A nanobody against a DUF2470 domain from Longimonas

The nanobody was modelled over a mostly helical surface of a DUF2470 domain-containing protein from Longimonas sp. Two stretches of the target formed this surface, one near the N terminus and one near the C terminus, offering a mixture of histidines, hydrophobic side chains and charged residues.

Target sequence: MSFTSAAPRIINHMNEDHADALRLYVRAFSDAVPNGPVRMTGINADTMTLHLASSDTTVRIPFDPPLESADDAHMRLVQMVQEARATLDEQSTSPS

Starting nanobody: EVQLVESGGGLVQAGGSLRLSCVASGIVRSLDAMAWYRQPPGNERDWVATIFYGGTNYADSVKGRFTVSRDNAKNTLYLQMNSLEPEDTATYYCWDAWRDIWGQGTLVTVSS

Structure prediction before any mutation:
Amino acid sequence: MSFTSAAPRIINHMNEDHADALRLYVRAFSDAVPNGPVRMTGINADTMTLHLASSDTTVRIPFDPPLESADDAHMRLVQMVQEARATLDEQSTSPS
Amino acid sequence: EVQLVESGGGLVQAGGSLRLSCVASGIVRSLDAMAWYRQPPGNERDWVATIFYGGTNYADSVKGRFTVSRDNAKNTLYLQMNSLEPEDTATYYCWDAWRDIWGQGTLVTVSS
């Protein structure tokens, strides 16, 4: 399935069942602050595009390396949420 | 919020079979990125099997003997374990990779 054909399905799946992951991607992989809903509005082999409703801003997060196919998107998005959590746990791990 | 509960563990003789279940509670549309891990007594937690949207993968030590599957209508992940060996003795955990949550585990003891 091409990225063009698969993108709507991927976007809908992430928005419907994995909105918490979208917030984590913004927190871990960008400088933006996700105060409120985050929705995926685009995805291709090179980037995902996330919209932050509270600030009406768009964040683009690269896939590094780029996705080889639409079938790779699911595994990569799961890997990236794990990376995001590890990054944020390090930042929140107290203390002294 | 989502919770995972494993069941189906117990005592079984070597060569036997056992099926573990992992039931997800809460608002879950699908179990599309799940795994089984096991922790042998006194050892680290080891990966056993993964089931992702695009397929399944198995640790070499269980390949051909264990099969992971899911029933999305029941929000349940299964691990079918055949040809069990004493080395399979462990507490078995399911893991939801999206949410980073674990069940409490179910003990499997394989006696010779």

All structures were predicted, and every effect on binding was computed from them rather than measured. Residues are numbered sequentially along each chain, not by an antibody scheme. Every substitution was in the nanobody, and each mutant was made from and compared with the best design so far, called the reference.

1. With isoleucine in place of Val28, phenylalanine in place of Tyr53, isoleucine in place of Trp98 and asparagine in place of Asp100, the nanobody may well have bound far less avidly. No reliable complex emerged. Trp98, in CDR3, had lain against the target's Met14, His18, Ala21, Leu77, Val78 and Val81 and hydrogen-bonded to His18. Its loss was the obvious suspect, although the hydrogen bond from Tyr53 to the target's Arg9 was also forfeited.

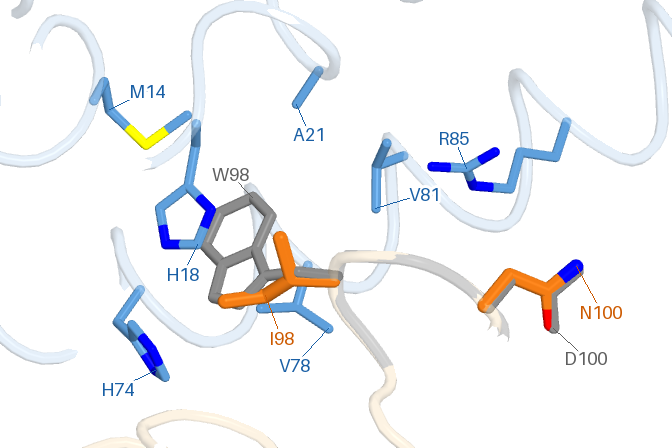
Ile98 and Asn100, laid onto the reference pose near target Met14, His18, Val78 and Arg85, with old side chains gray, new ones orange and target residues blue. Only one of the repeated predictions is pictured each time, with dashes for its possible hydrogen bonds; the text follows the consensus of the predictions, so the two can differ.

2. With isoleucine in place of Arg99, predicted binding improved. This CDR3 position stayed peripheral, the arginine grazing the target's Asp17 and Arg85 and the isoleucine its Asp20 and Arg85. Elsewhere, Tyr53 gained packing and a hydrogen bond with target His13, and Arg29 reached target His18, while Asp32 and Ala33 lost contacts. Removing a positive charge near Arg85 may have helped. This mutant became the reference.

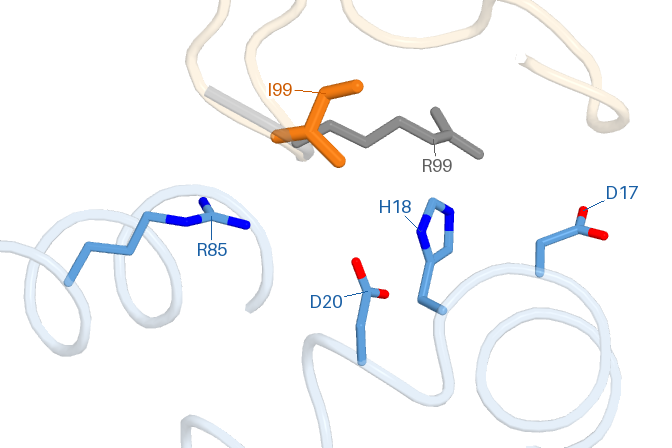
Isoleucine in place of Arg99, with target Asp17, His18, Asp20 and Arg85.

3. Leucine in place of both Asp32 and Phe52, with threonine in place of both Ala97 and Ile99, gave a large predicted loss of affinity. The model could not place this mutant with confidence. Phe52, in CDR2, had covered the target's His74, Met75 and Val78, and leucine perhaps offered too little surface, but no single substitution could be blamed.

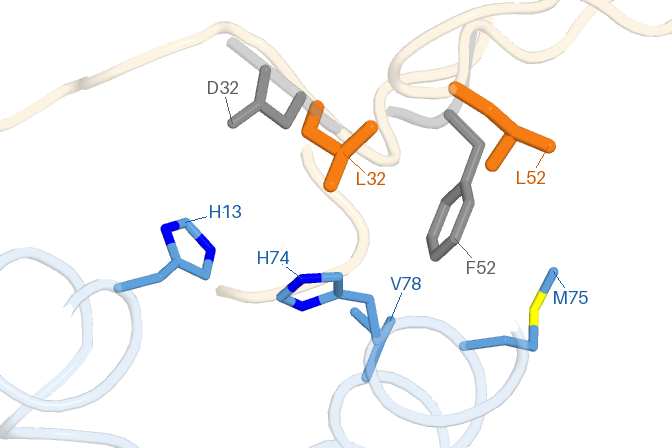
Leu52 and Leu32, laid onto the reference pose by target His13, His74, Met75 and Val78.

4. With lysine in place of Arg29, leucine in place of Phe52, aspartate in place of Gly54 and arginine in place of Ile99, the nanobody was expected to bind much less avidly. Lys29 only brushed the target's Glu16 and Asp17, whereas arginine had rested against Asp17 and His18. Leu52 kept the target's His74 and Met75 but fell short of Val78, and Asp54 found no steady partner. New hydrogen bonds from the nanobody's Asp32 evidently did not compensate.

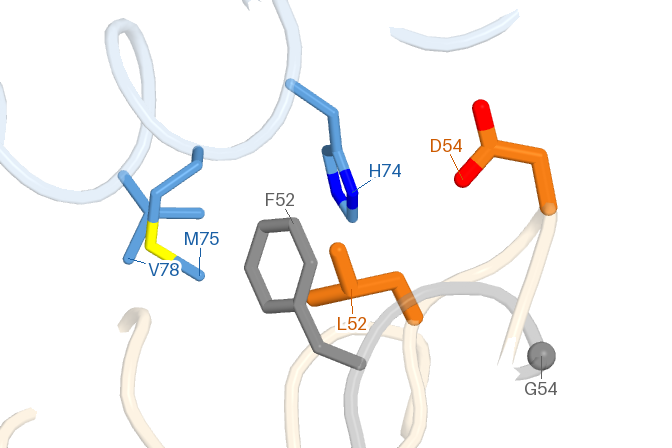
Leucine in place of Phe52 and aspartate in place of Gly54, with target His74, Met75 and Val78.

5. With phenylalanine in place of Tyr53, modelled binding weakened sharply. The tyrosine, in CDR2, had touched the target's His13 and His74 and hydrogen-bonded to His13. Phenylalanine, lacking the hydroxyl, retained only His74. Whether the missing bond or the seating of the ring mattered more was unclear.

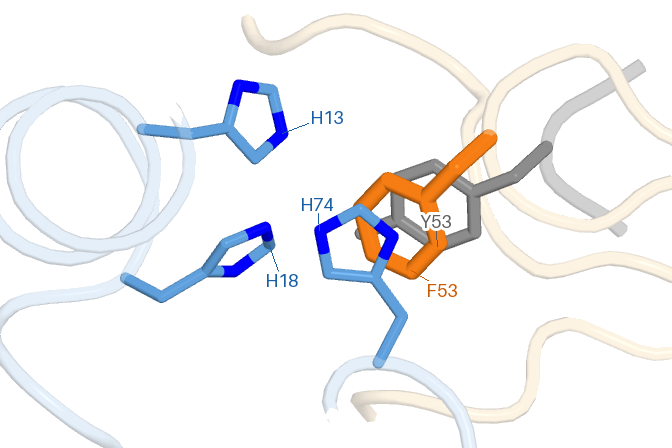
Phenylalanine in place of Tyr53, with target His13, His18 and His74.

6. Phenylalanine in place of Tyr53, together with leucine in place of Ala97, brought a steep fall in predicted affinity. This time the ring met both His13 and His74 of the target, still without a hydrogen bond. Leu97 reached target Val78 but lost the backbone bond that alanine had made to target Gln82. The added hydrophobic contact did not rescue the Phe53 mutant.

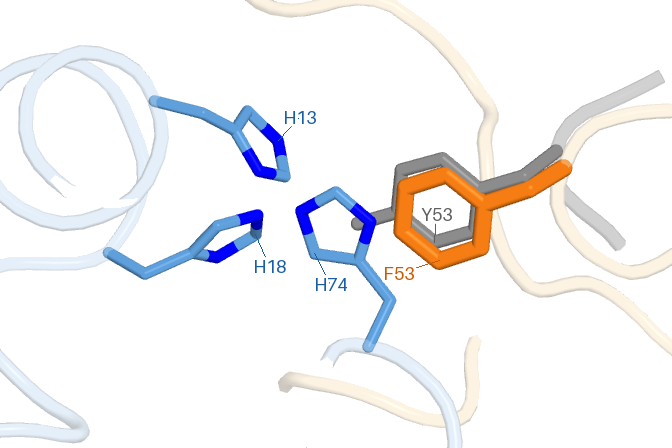
Phe53 of the double mutant, with target His13, His18 and His74.

7. With isoleucine in place of Phe52 and arginine in place of Trp98, the nanobody may well have held the target far more weakly. No dependable binding geometry was found. Both aromatic side chains bordering the target's Val78 were gone, and a charged guanidinium was probably ill suited to the largely nonpolar site that had held the indole.

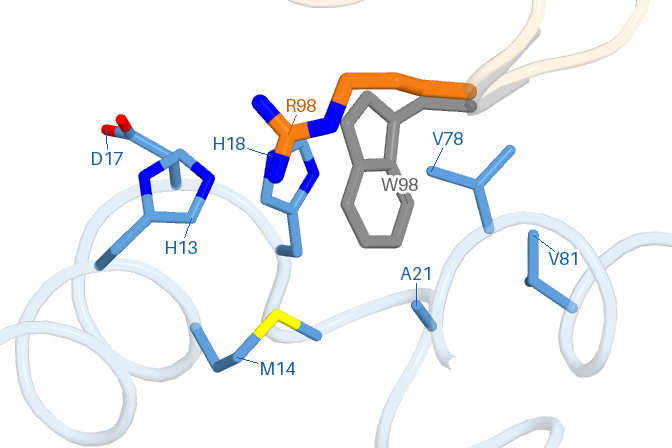
Arginine in place of Trp98, laid onto the reference pose among target Met14, His18, Ala21, Val78 and Val81.

8. With glycine in place of Ala33, tyrosine in place of Phe52, arginine in place of Gly54 and valine in place of Ala97, computed binding improved. Tyr52 preserved the aromatic cover over the target's His74, Met75 and Val78, while Gly33 remained marginal. Val97 settled against target Val78 and Gln82, its backbone now bonding to Arg85, and the nanobody's Asp32 gained hydrogen bonds to target His18 and His74. These gains plausibly outweighed the approach of Arg54 to the like-charged target Arg9. Tyr53 lost its bond to target His13, so that bond was apparently dispensable here. All four substitutions entered the reference, with none individually credited.

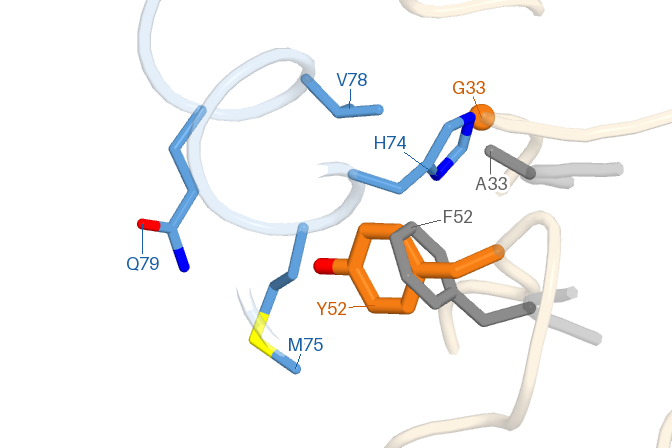
Tyrosine in place of Phe52 and glycine in place of Ala33, with target His74, Met75, Val78 and Gln79.

9. Tyrosine in place of Arg29, tryptophan in place of Gly33, leucine in place of Tyr53 and proline in place of Val97 produced a large predicted loss of affinity. The complex was too uncertain to read. Gly33 had sat close to the target's His74 and Val78, where an indole may not have fitted, and proline could have distorted the CDR3 backbone that bonded to target Arg85.

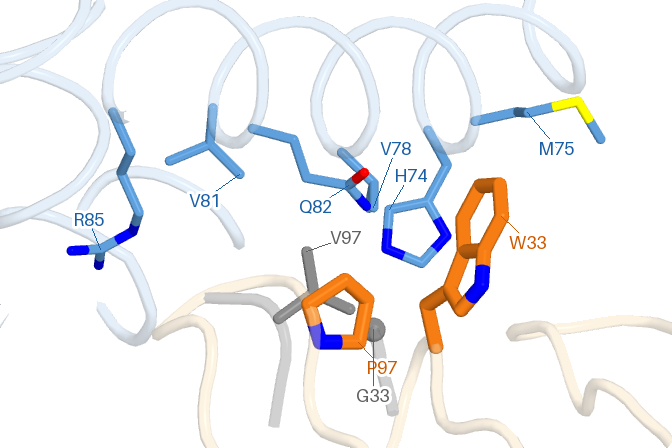
Proline in place of Val97 and tryptophan in place of Gly33, with target His74, Val78, Gln82 and Arg85.

10. With glutamate in place of Asp100, the nanobody was predicted to bind far less avidly. Both acids lay against the target's Arg85 and formed a salt bridge with it. However, Trp95 lost touch with target Gln82, and Trp98 with target Leu77. Accommodating the extra methylene may have shifted CDR3, so conserving the charge was not enough.

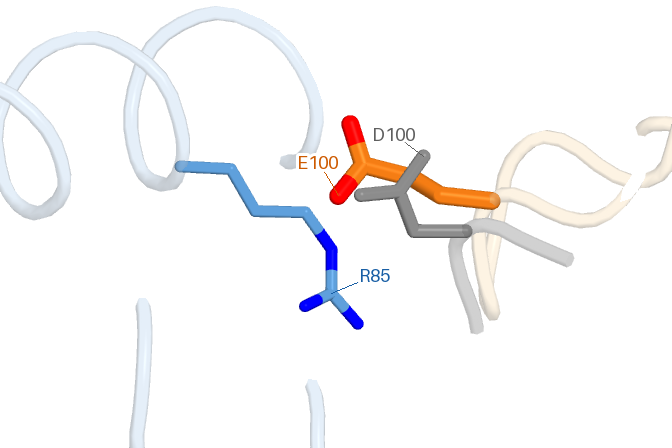
Glutamate in place of Asp100, beside target Arg85.

11. With leucine in place of Tyr52, predicted binding weakened greatly. As in mutant 4, leucine touched the target's His74 and Met75 but missed Val78. The nanobody's Thr50 picked up Met75, while Asp100 lost its salt bridge to target Arg85. This single substitution suggested that an aromatic ring was needed to span the patch.

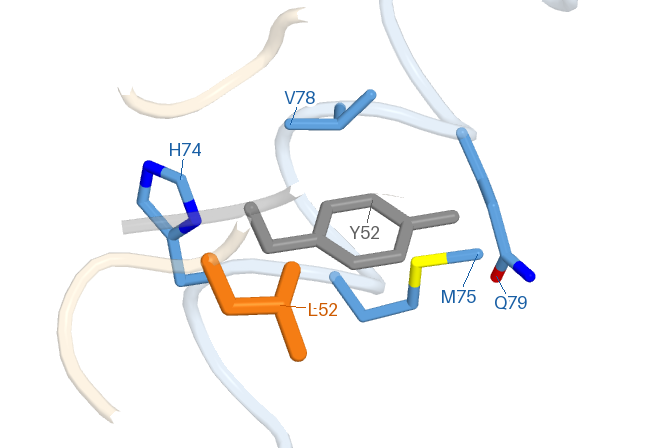
Leucine in place of Tyr52, with target His74, Met75, Val78 and Gln79.

12. Tyrosine in place of Trp98 led to a large drop in computed affinity. The nanobody no longer docked convincingly. The indole had bridged both stretches of the target, from Met14, His18 and Ala21 across to His74, Leu77, Val78 and Val81. A phenol, though aromatic and able to donate a hydrogen bond, presumably had the wrong size and geometry.

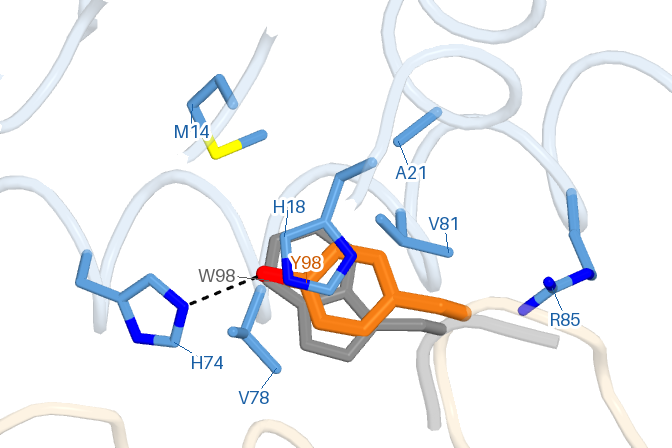
Tyrosine in place of Trp98, among target Met14, His18, Ala21, Val78 and Val81.

13. With isoleucine in place of Arg29, asparagine in place of Asp32, isoleucine in place of Val97 and proline in place of Asp100, the nanobody may well have bound much more weakly. No trustworthy arrangement was obtained. Asp32, in CDR1, had hydrogen-bonded to the target's His13, His18 and His74, and asparagine would have replaced an acceptor with a donor. Proline could not form the salt bridge to target Arg85. The individual costs remained unresolved.

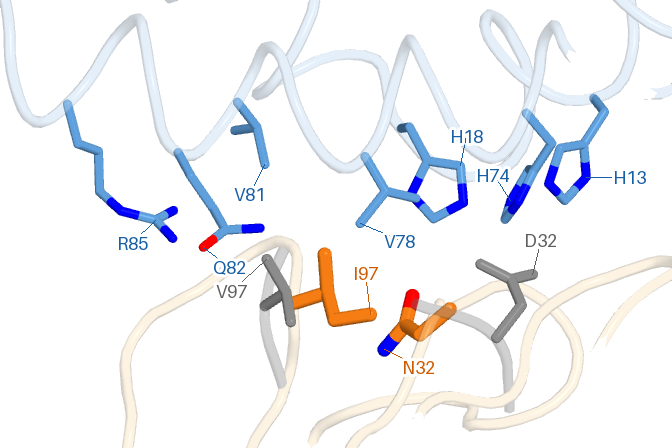
Ile97 and Asn32, laid onto the reference pose near target His13, His18, His74, Val78 and Gln82.

14. With phenylalanine in place of both Arg29 and Gly33, histidine in place of Tyr52 and serine in place of Asp100, expected binding weakened severely. The nanobody's position was again undefined. A bulky ring at 33 may have crowded the target's His74 and Val78, but the mutant also had a smaller, more polar ring at 52 and no acid facing target Arg85.

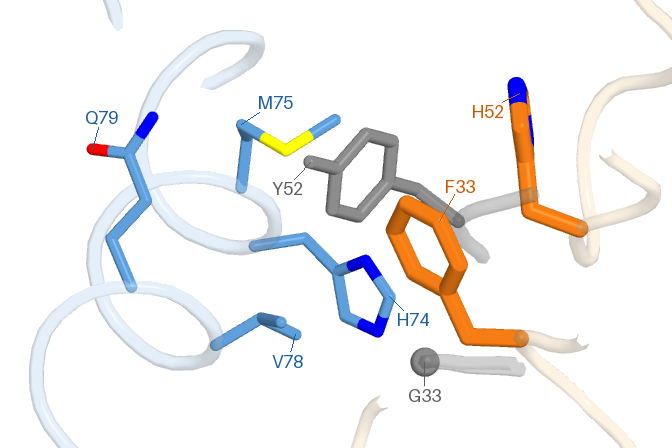
Phenylalanine in place of Gly33 and histidine in place of Tyr52, with target His74, Met75, Val78 and Gln79.

15. Arginine in place of Tyr53 carried a heavy predicted loss of affinity. It kept contact with the target's His74 but gave up His13 and the backbone bond to His74, and the nanobody's Asp32 lost its bond to target His18. Arg53 also took over from Arg54 as the positive charge nearest target Arg9, where repulsion may have added to the cost.

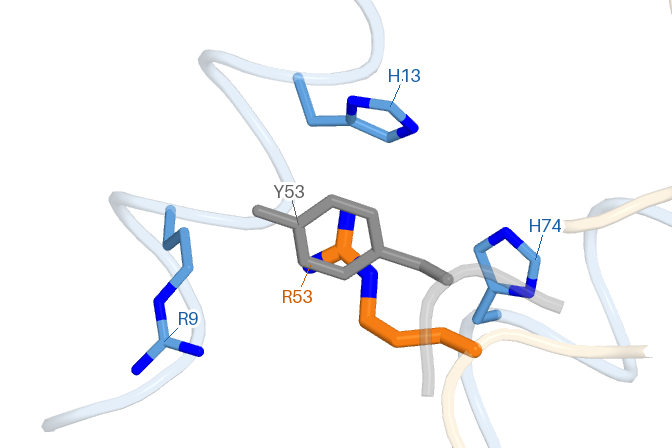
Arginine in place of Tyr53, with target Arg9, His13 and His74.

16. With phenylalanine in place of Trp98, the nanobody was modelled as binding far less avidly. As with tyrosine, no credible complex formed. Phenylalanine offered less surface than the indole and no side-chain donor for the target's His18. Together, the two single mutants argued that aromatic character alone did not satisfy this site.

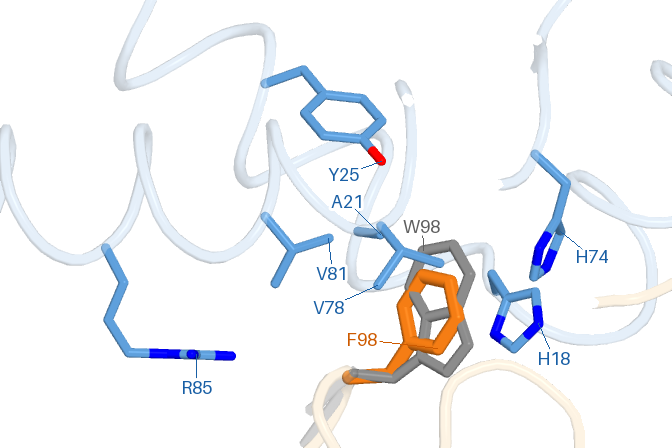
Phenylalanine in place of Trp98, with target His18, Ala21, Tyr25, Val78 and Val81.

17. With proline in place of Ser30 and leucine in place of Tyr53, predicted binding improved. Leu53 preserved the packing against the target's His13 and His74 and the backbone bond to His74, so a ring was not required there. Pro30 merely skimmed target Asp17 and may have stiffened CDR1. The nearly unchanged contacts did not explain the gain, and neither substitution was tested alone. Both were carried forward.

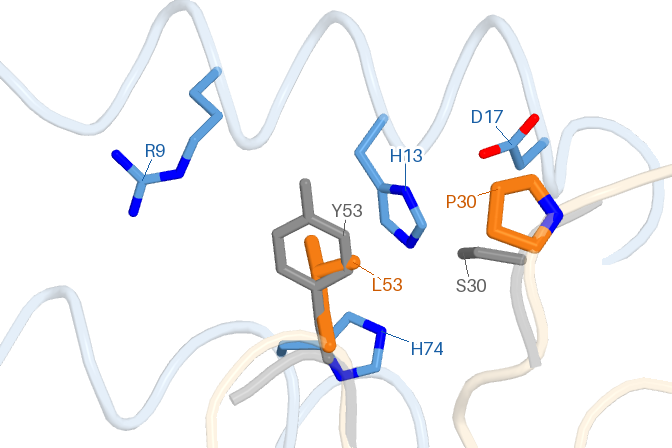
Leucine in place of Tyr53 and proline in place of Ser30, with target Arg9, His13, Asp17 and His74.

Mutant 17 was the best design overall, with a confidently modelled interface and a large predicted improvement over the start. It had accumulated Pro30, Gly33, Tyr52, Leu53, Arg54, Val97 and Ile99.

Final nanobody: EVQLVESGGGLVQAGGSLRLSCVASGIVRPLDGMAWYRQPPGNERDWVATIYLRGTNYADSVKGRFTVSRDNAKNTLYLQMNSLEPEDTATYYCWDVWIDIWGQGTLVTVSS

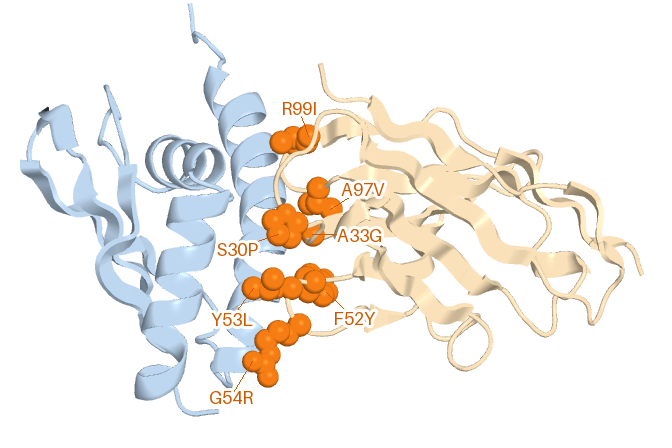
The final complex, with the target pale blue, the nanobody pale orange and side chains that differ from the start as orange spheres.

The predictions favored, above all, tryptophan at nanobody position 98, bridging the target's two stretches and hydrogen-bonding to His18. Beside it, they favored an aromatic residue at 52 over the target's His74, Met75 and Val78, and aspartate at 100 against Arg85. Position 53 accepted tyrosine or, alongside Pro30, leucine against target His13 and His74, while isoleucine was preferred to arginine at 99. Support was less direct for Val97 against target Val78 and Gln82, Asp32 among the target's histidines, Arg29 over target Asp17 and His18, and a small residue at 33, since these were only varied in combination. The substitutions to avoid, by the same predictions, were smaller rings at 98, leucine at 52, phenylalanine or arginine at 53, and glutamate at 100.